# Shaping a minibinder against a Flavobacteriaceae STAS domain

Our starting design was an 89-residue helical minibinder that rested its second and third helices against a STAS domain-containing protein from Flavobacteriaceae.

Target sequence: MALQISECRGVFSVHGSLHSGNAAILRQHLSAYFVPQKPIILNLGRVKSIDRQASLVLSQLHAFALRKNILLSIIGKENQEILPVMQASKTSYILSNDHF

Starting binder: KRMKAKLGKKAKKRVKKNLKRLKKVIARAAKYGADGTTLATIDQVEFVVKNADKGVKKAEKNGPTAASLLAIYHQLNKADNMLTELEAQ

Backbone model:
């Protein structure tokens, strides 16, 4: 399933599958919107699957945002298609419970 | 103005609480060992809590603003998430 990204007022909703081949595209797309003090939400609630490498790319993006003081929130903790993979790769800590 | 000062005091209490939580997970890692992912997460929590602490101190000195409070609470929420995951291990 092809990766699809939609955006509305700082909320980026991801559909399809995240894997090593396309995770960098998501990272590059999102980081272009990183502006200090501007909240950004990456919504993974509709993602159909994630592999280990994509989860690591997301953890690296999360760490980058923290270091640059970007207000990035990654949501989708209730998405059972991604949570087990992220737990196994020890990256689920990047997921927030907050809704916007 | 009064609401911002109240939020600043609450943030200070949360920073103190998270510093205690961080100290505990660090001590557990030192005593029983921890893998590289856990140590990296601890480093991230330490960075975020220290930044929140600096933000609270700056807000106490210069007065909190909406922007500074947003950043502080974002950092505290991230720390809470990461500490909860560390504590569950």
């Amino acid at each position: 399933m092809a990766l699809q990204i939609s955006e509305c007022r700082g909320v980026f909703s991801v559909h399809g599958s995240l894997h090593s081949g396309n995770a960098a595209i998501l990272r590059q797309h999102l980081s272009a919107y990183f502006v200090p003090q501007k909240p950004i939400i990456l919504n993974l609630g509709r993602v159909k699957s994630i592999d280990r490498q994509a989860s690591l790319v997301l953890s690296q993006l999360h760490a980058f945002a923290l270091r640059k003081n970007i207000l990035l929130s990654i949501i989708g903790k209730e998405n059972q298609e991604i949570l087990p993979v992220m737990q196994a790769s020890k990256t689920s800590y990047i997921l927030s419970n907050d809704h916007f | 103005k009064r609401m911002k000062a109240k939020l600043g005091k609450k943030a200070k209490k949360r920073v103190k609480k998270n510093l205690k939580r961080l100290k505990k997970v660090i001590a557990r890692a030192a005593k029983y060992g921890a893998d590289g992912t856990t140590l990296a997460t601890i480093d991230q929590v330490e960075f975020v809590v220290k930044n929140a602490d600096k933000g609270v101190k700056k807000a106490e000195k210069n007065g909190p603003t909406a922007a500074s409070l947003l950043a502080i609470y974002h950092q505290l929420n991230k720390a809470d998430n990461m500490l909860t995951e560390l504590e569950a291990q």

Every structure and every verdict on binding here came from computation, and none from measurement.

On binder helix 2, Phe47 and Val48 lay against the target's helical Arg67 and Leu66, while Gln44 hydrogen-bonded to target Tyr93. Binder Asp35 and Thr37 met target Lys90. Along binder helix 3, Leu70, His74 and Gln75 followed the target's stretch from Asn69 to Leu72. Farther on, binder Lys78 reached target His62 and Leu66, and binder Met82 and Glu85 both touched target Tyr93.

Each variant was built on the best design so far, which I'll call the incumbent.

## Glu85→Phe

Against the starting design, the Glu85→Phe variant won on predicted affinity by a wide margin. The glutamate, on helix 3, had formed a salt bridge with target Lys77 and leaned on Tyr93. Phenylalanine gave up the bridge and lay against target Lys90 and Tyr93, while binder Thr37 and Gln44 lost their respective contacts with those residues. A tyrosine ring and a lysine's hydrocarbon stem plausibly suited an aromatic partner better than a carboxylate. Phe85 was carried forward.

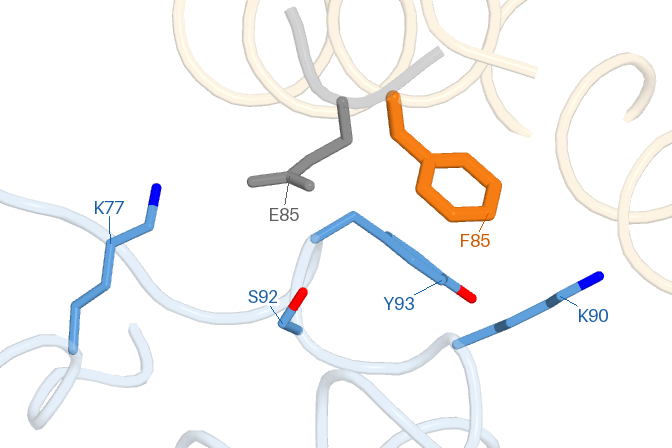
Glu85→Phe beside target Lys77, Lys90 and Tyr93, with the old side chain gray, the new one orange and target residues blue. These views use one predicted model apiece and draw its polar contacts as dashes; the text goes by what most predictions agree on, which may be fewer bonds.

## Lys78→Ala

Applied to the incumbent, Lys78→Ala strongly favored predicted binding. This helix 3 lysine had touched target His62 and Leu66, hydrogen-bonding to His62 and the Leu72 backbone. Alanine kept only Leu66, which binder Met82 now left. But look at helix 2: binder Thr37, Thr41 and Gln44 gained contacts with target Lys90, Tyr93 and the Ala63 backbone, respectively. I infer that removing a long, charged side chain, costly to bury, let the surfaces settle together. Ala78 joined the incumbent.

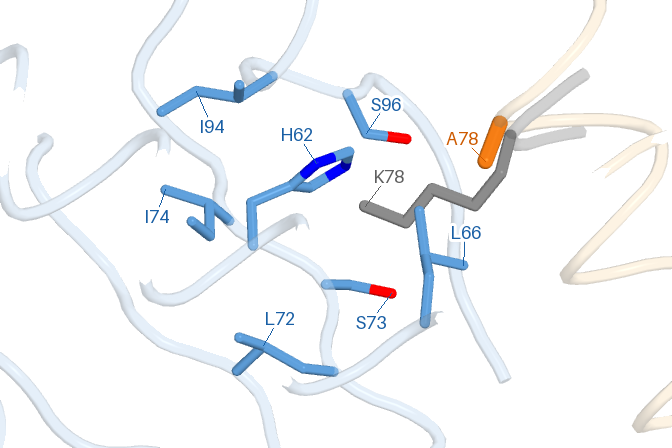
Lys78→Ala among target residues including His62, Leu66 and Leu72.

## Phe85→Val

Carrying Phe85→Val, the design was predicted to be a far weaker binder than the incumbent. Valine still touched target Tyr93 but no longer reached Lys90, and that tyrosine exchanged binder Thr41 for Asn81. Being hydrophobic was apparently not enough, since a short, branched side chain could not span the same surface as the ring. Phe85 stayed.

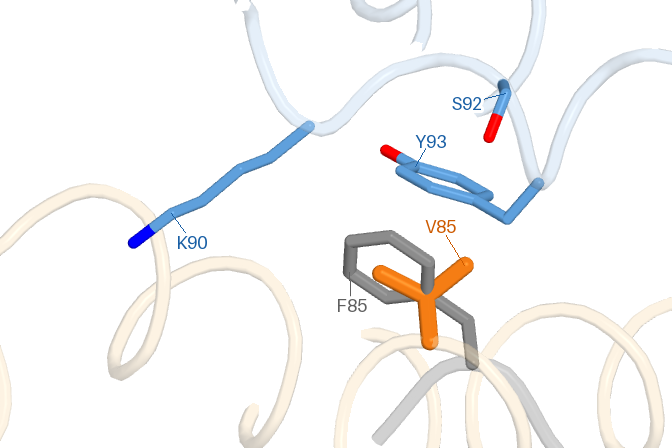
Phe85→Val with target Lys90, Ser92 and Tyr93.

## Ala67→Thr and His74→Tyr

Incorporating Ala67→Thr and His74→Tyr, both on helix 3, sharply reduced computed affinity. Binder position 67 only grazed target Gln37, before and after. Tyrosine preserved the histidine's contacts with target Leu71 and Leu72, including the backbone hydrogen bond, but traded Phe100 for Leu66. Binder Thr41 also left target Tyr93, and binder Gln44 lost its hydrogen bond to target Arg67. The larger ring may have shifted the fit, though neither substitution was tested alone. Both were dropped.

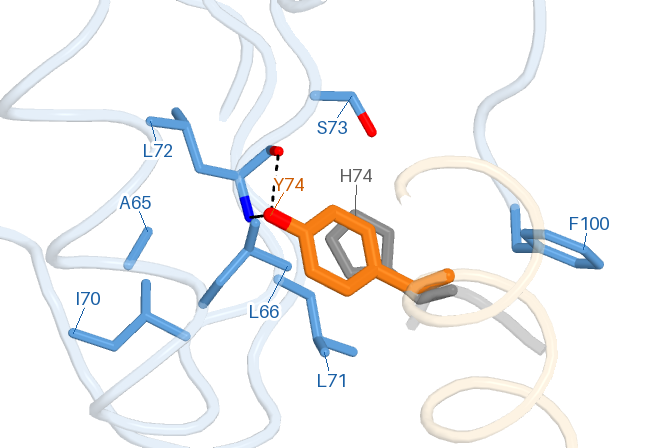
His74→Tyr near target Leu66, Leu71, Leu72 and Phe100.

## Met82→Leu

Against the incumbent, the Met82→Leu variant lost heavily on predicted affinity. Locally little changed, as either side chain reached from helix 3 to target Tyr93. Farther off, binder Asp35 and Thr37 let go of target Lys90, and binder Thr41 of target Tyr93. Perhaps leucine's particular shape disturbed the packing around the tyrosine, but the contacts did not establish a cause. Met82 remained.

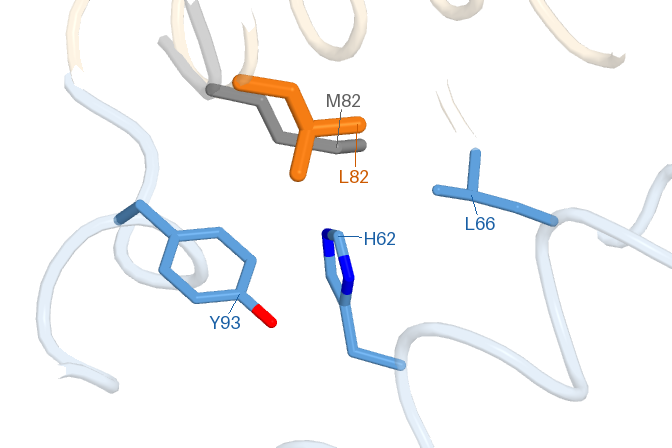
Met82→Leu with target His62, Leu66 and Tyr93.

## Met82→Ile

Applied to the incumbent, Met82→Ile was roughly neutral for modelled binding. Isoleucine also rested on target Tyr93, and this time the other contacts held. Notice that leucine and isoleucine are isomers, so their different outcomes suggested that the position of the branch mattered more than size. The incumbent kept its methionine.

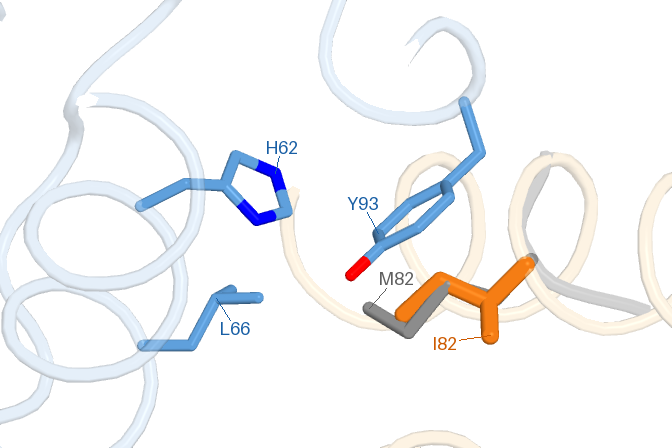
Met82→Ile with target His62, Leu66 and Tyr93.

## Asn51→Asp

With Asn51→Asp, the design was expected to bind more weakly than the incumbent. There, this helix 2 asparagine had hydrogen-bonded to target Asn69, whereas aspartate found no lasting partner. The two are nearly the same shape, but the swap removed a hydrogen-bond donor and added a charge, either of which might have cost something. Asn51 was retained.

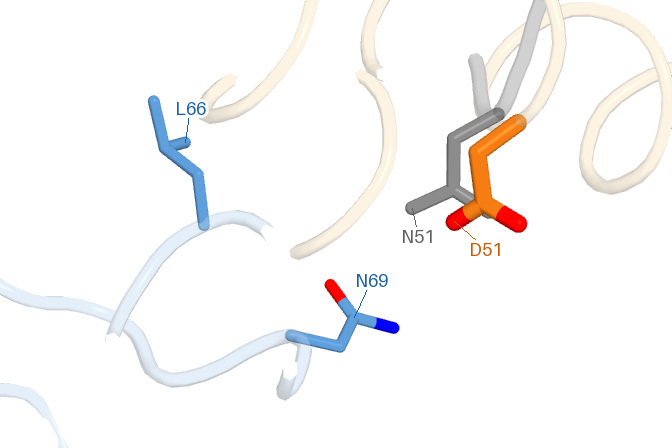
Asn51→Asp beside target Leu66 and Asn69.

## Gln44→Phe

Incorporating Gln44→Phe left predicted affinity about where it was. From helix 2, glutamine had touched target Ala63 and hydrogen-bonded to its backbone and to Arg67. Phenylalanine instead lay across target Ala63, Leu66 and Arg67, while binder Val48 lost touch with that leucine. The new nonpolar packing seemed only to repay what was surrendered, and the substitution was not kept.

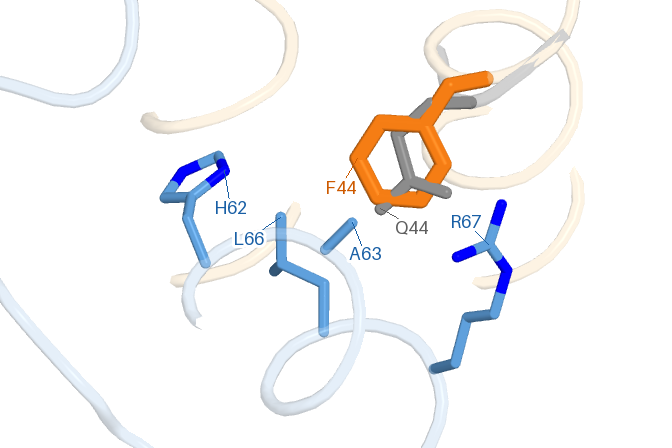
Gln44→Phe with target His62, Ala63, Leu66 and Arg67.

## Thr38→Trp and Asn51→Thr

The variant pairing Thr38→Trp with Asn51→Thr, both on helix 2, fell far behind the incumbent on computed affinity. Binder Thr38 had merely brushed target Lys90, and tryptophan made no stable contact for all its size. Threonine at 51 lost the hydrogen bond to target Asn69. Meanwhile, binder Gln44 exchanged its hydrogen bonds for contact with target Leu66. Those lost polar interactions may have contributed, but I cannot divide the blame between the substitutions. Neither went forward.

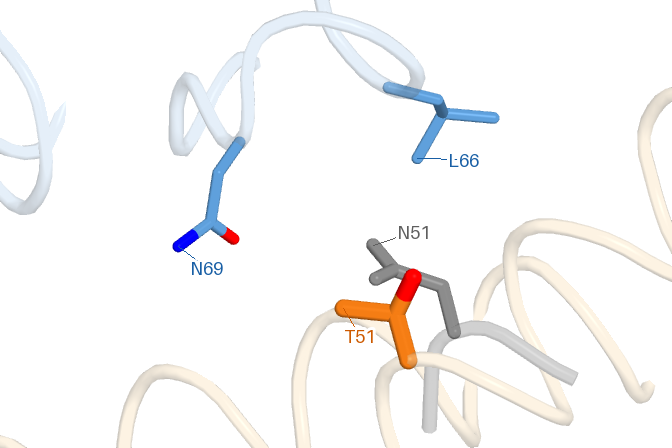
Asn51→Thr beside target Leu66 and Asn69.

## Met3→Glu

Applied to the incumbent, Met3→Glu made essentially no difference to predicted binding. This position sat on helix 1, where neither side chain engaged the target in a sustained way. That presumably explained why even a switch from nonpolar to charged went unnoticed. The incumbent stood.

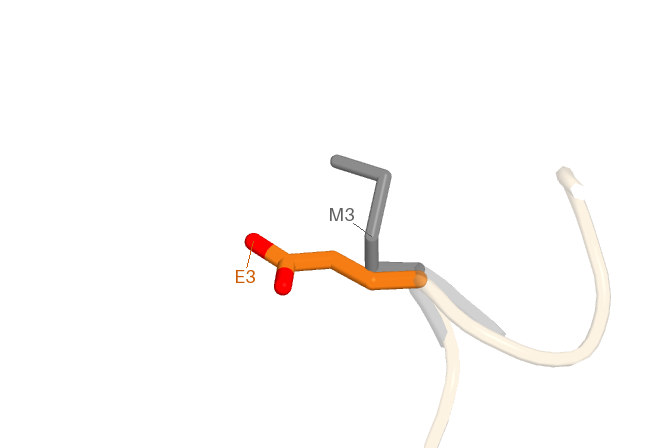
Met3→Glu, with no target residue near enough to be drawn.

## His74→Trp and Phe85→Leu

Carrying His74→Trp and Phe85→Leu, the design was modelled as a much weaker binder. In the incumbent, these helix 3 positions had covered separate patches: the histidine met target Leu71, Leu72 and Phe100, and the phenylalanine met target Lys90 and Tyr93. The variant could not be placed reliably on the target, so there were no new contacts to interpret. Crowding at 74 and the missing ring at 85 were both possible causes. Both substitutions were discarded.

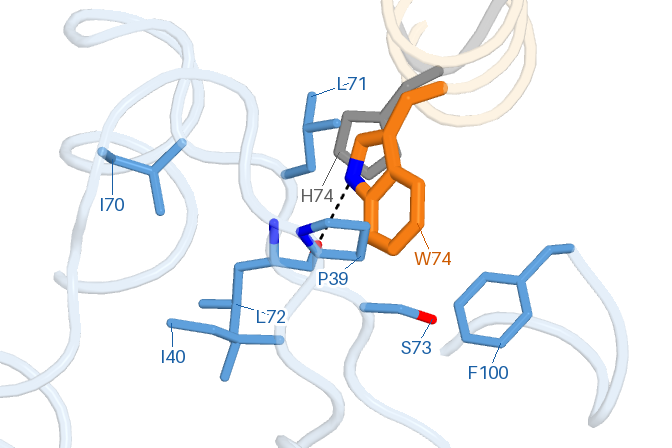
His74→Trp with target residues including Leu71, Leu72 and Phe100.

## Leu70→Phe and Met82→Arg

Incorporating Leu70→Phe and Met82→Arg on helix 3 did not appreciably alter expected affinity. Phenylalanine kept target Leu71 and added Pro39. Arginine kept target Tyr93, probably through its long stem, and hydrogen-bonded to His62. Binder Asp43 gained a salt bridge to target Arg67, and binder Asn81 engaged target Tyr93.

Against that, binder Asp35, Thr37 and Thr41 lost the same contacts as with Met82→Leu. So either the gains compensated, or those losses were not what had hurt the leucine variant. The pair was not adopted.

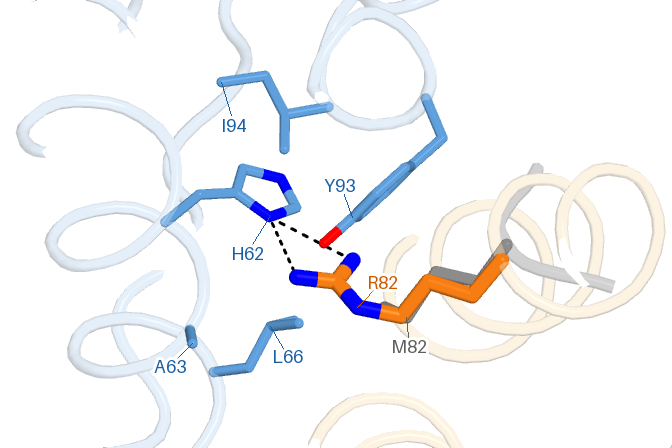
Met82→Arg among target residues including His62, Leu66 and Tyr93.

## Lys1→Ser and Gln44→Leu

Against the incumbent, the variant with Lys1→Ser and Gln44→Leu won on predicted affinity. The binder's first residue had no persistent target contact in either form. Leucine at 44 replaced glutamine's hydrogen bonds with packing across target Ala63, Leu66 and Arg67. Unlike phenylalanine, it left binder Val48 on target Leu66. Binder Asp43 gained a salt bridge to target Arg67, while binder Thr37 and Gln75 parted from target Lys90 and Asn69.

A medium-sized nonpolar side chain fitting this helical face seemed the likelier explanation, though no variant isolated it. Both substitutions entered the incumbent.

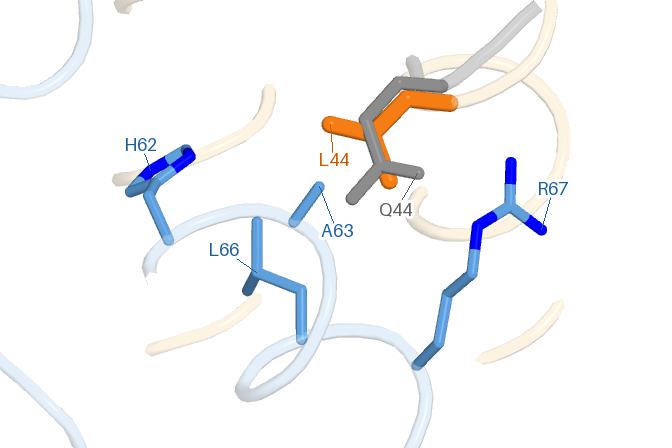
Gln44→Leu with target His62, Ala63, Leu66 and Arg67.

## Ala27→Lys and Asn51→Gln

Applied together, Ala27→Lys and Asn51→Gln were about neutral for computed binding. Binder position 27, on helix 1, stayed out of the interface. Glutamine at 51 lost the hydrogen bond to target Asn69, but binder Gln75 regained its own bond to that residue, which may have compensated. The bond from position 51 thus appeared dispensable in this setting. Neither substitution was kept.

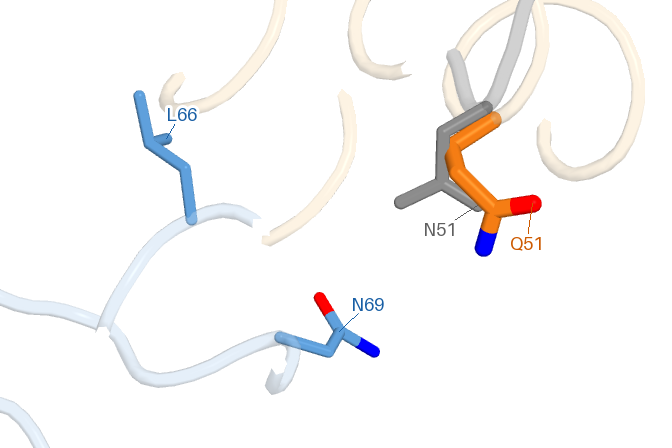
Asn51→Gln beside target Leu66 and Asn69.

## Val48→Met

Carrying Val48→Met, the design was predicted to bind far more weakly than the incumbent. Both side chains met target Leu66 from helix 2, yet the distant salt bridge between binder Asp35 and target Lys90 disappeared. A longer side chain in a snug site might have nudged the helix away, although the contacts alone did not explain so large a loss. Val48 stayed.

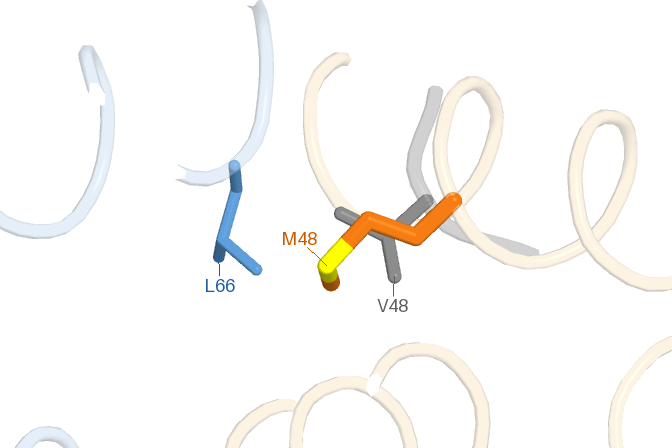
Val48→Met next to target Leu66.

## Asp43→Ile

Incorporating Asp43→Ile left modelled affinity essentially unchanged. The helix 2 aspartate had formed a salt bridge with target Arg67, which isoleucine only skimmed. That bridge seemed to be worth little, as is common when water competes for both charges. Asp43 remained.

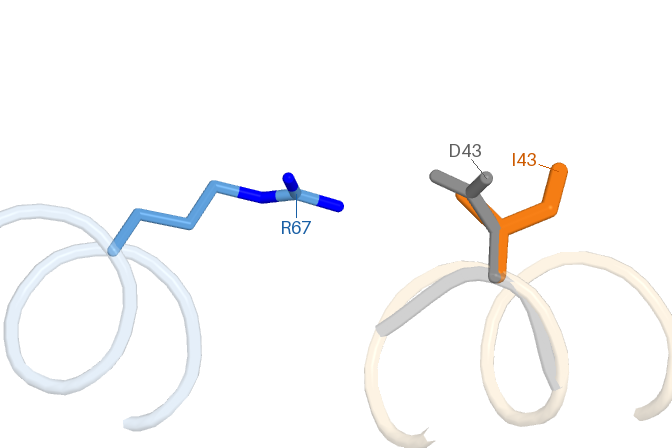
Asp43→Ile next to target Arg67.

## The resulting design and what this target wants

The best design overall carried Lys1→Ser, Gln44→Leu, Lys78→Ala and Glu85→Phe. It was predicted to bind far better than the start, with a confidently modelled interface.

Final binder: SRMKAKLGKKAKKRVKKNLKRLKKVIARAAKYGADGTTLATIDLVEFVVKNADKGVKKAEKNGPTAASLLAIYHQLNAADNMLTFLEAQ

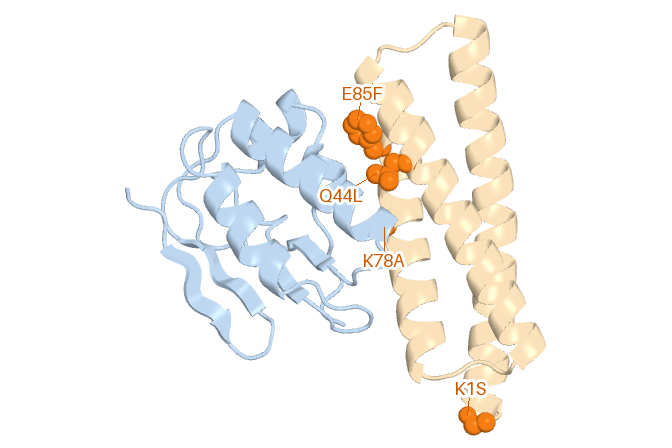
The whole final complex, with the target pale blue, the binder pale orange and side chains that differ from the start as orange spheres.

So what should you take away? The predictions favored closely fitted nonpolar packing from two helices. They preferred an aromatic ring at binder position 85, across target Lys90 and Tyr93, and compact side chains over target Leu66, namely alanine at binder position 78 and valine at 48. Binder Leu44, favored as part of a pair, joined Phe47 on the target helix bearing Arg67. Binder position 82 accepted methionine or isoleucine against target Tyr93, and arginine when accompanied by Leu70→Phe.

Around that core, the favored design kept binder Leu70 and His74 on target Leu71, with the histidine also meeting target Phe100 and the Leu72 backbone. Binder Asp35, Asn51 and Asn77 supplied polar partners for target Lys90, Asn69 and Asp98.

On the binder, the predictions argued against lysine at 78, glutamate or valine at 85, methionine at 48, leucine at 82 and aspartate at 51. Larger rings at 74 also looked risky, though they appeared only in paired substitutions. Throughout, a side chain's fit seemed a better guide to predicted affinity than its offer of another hydrogen bond or salt bridge.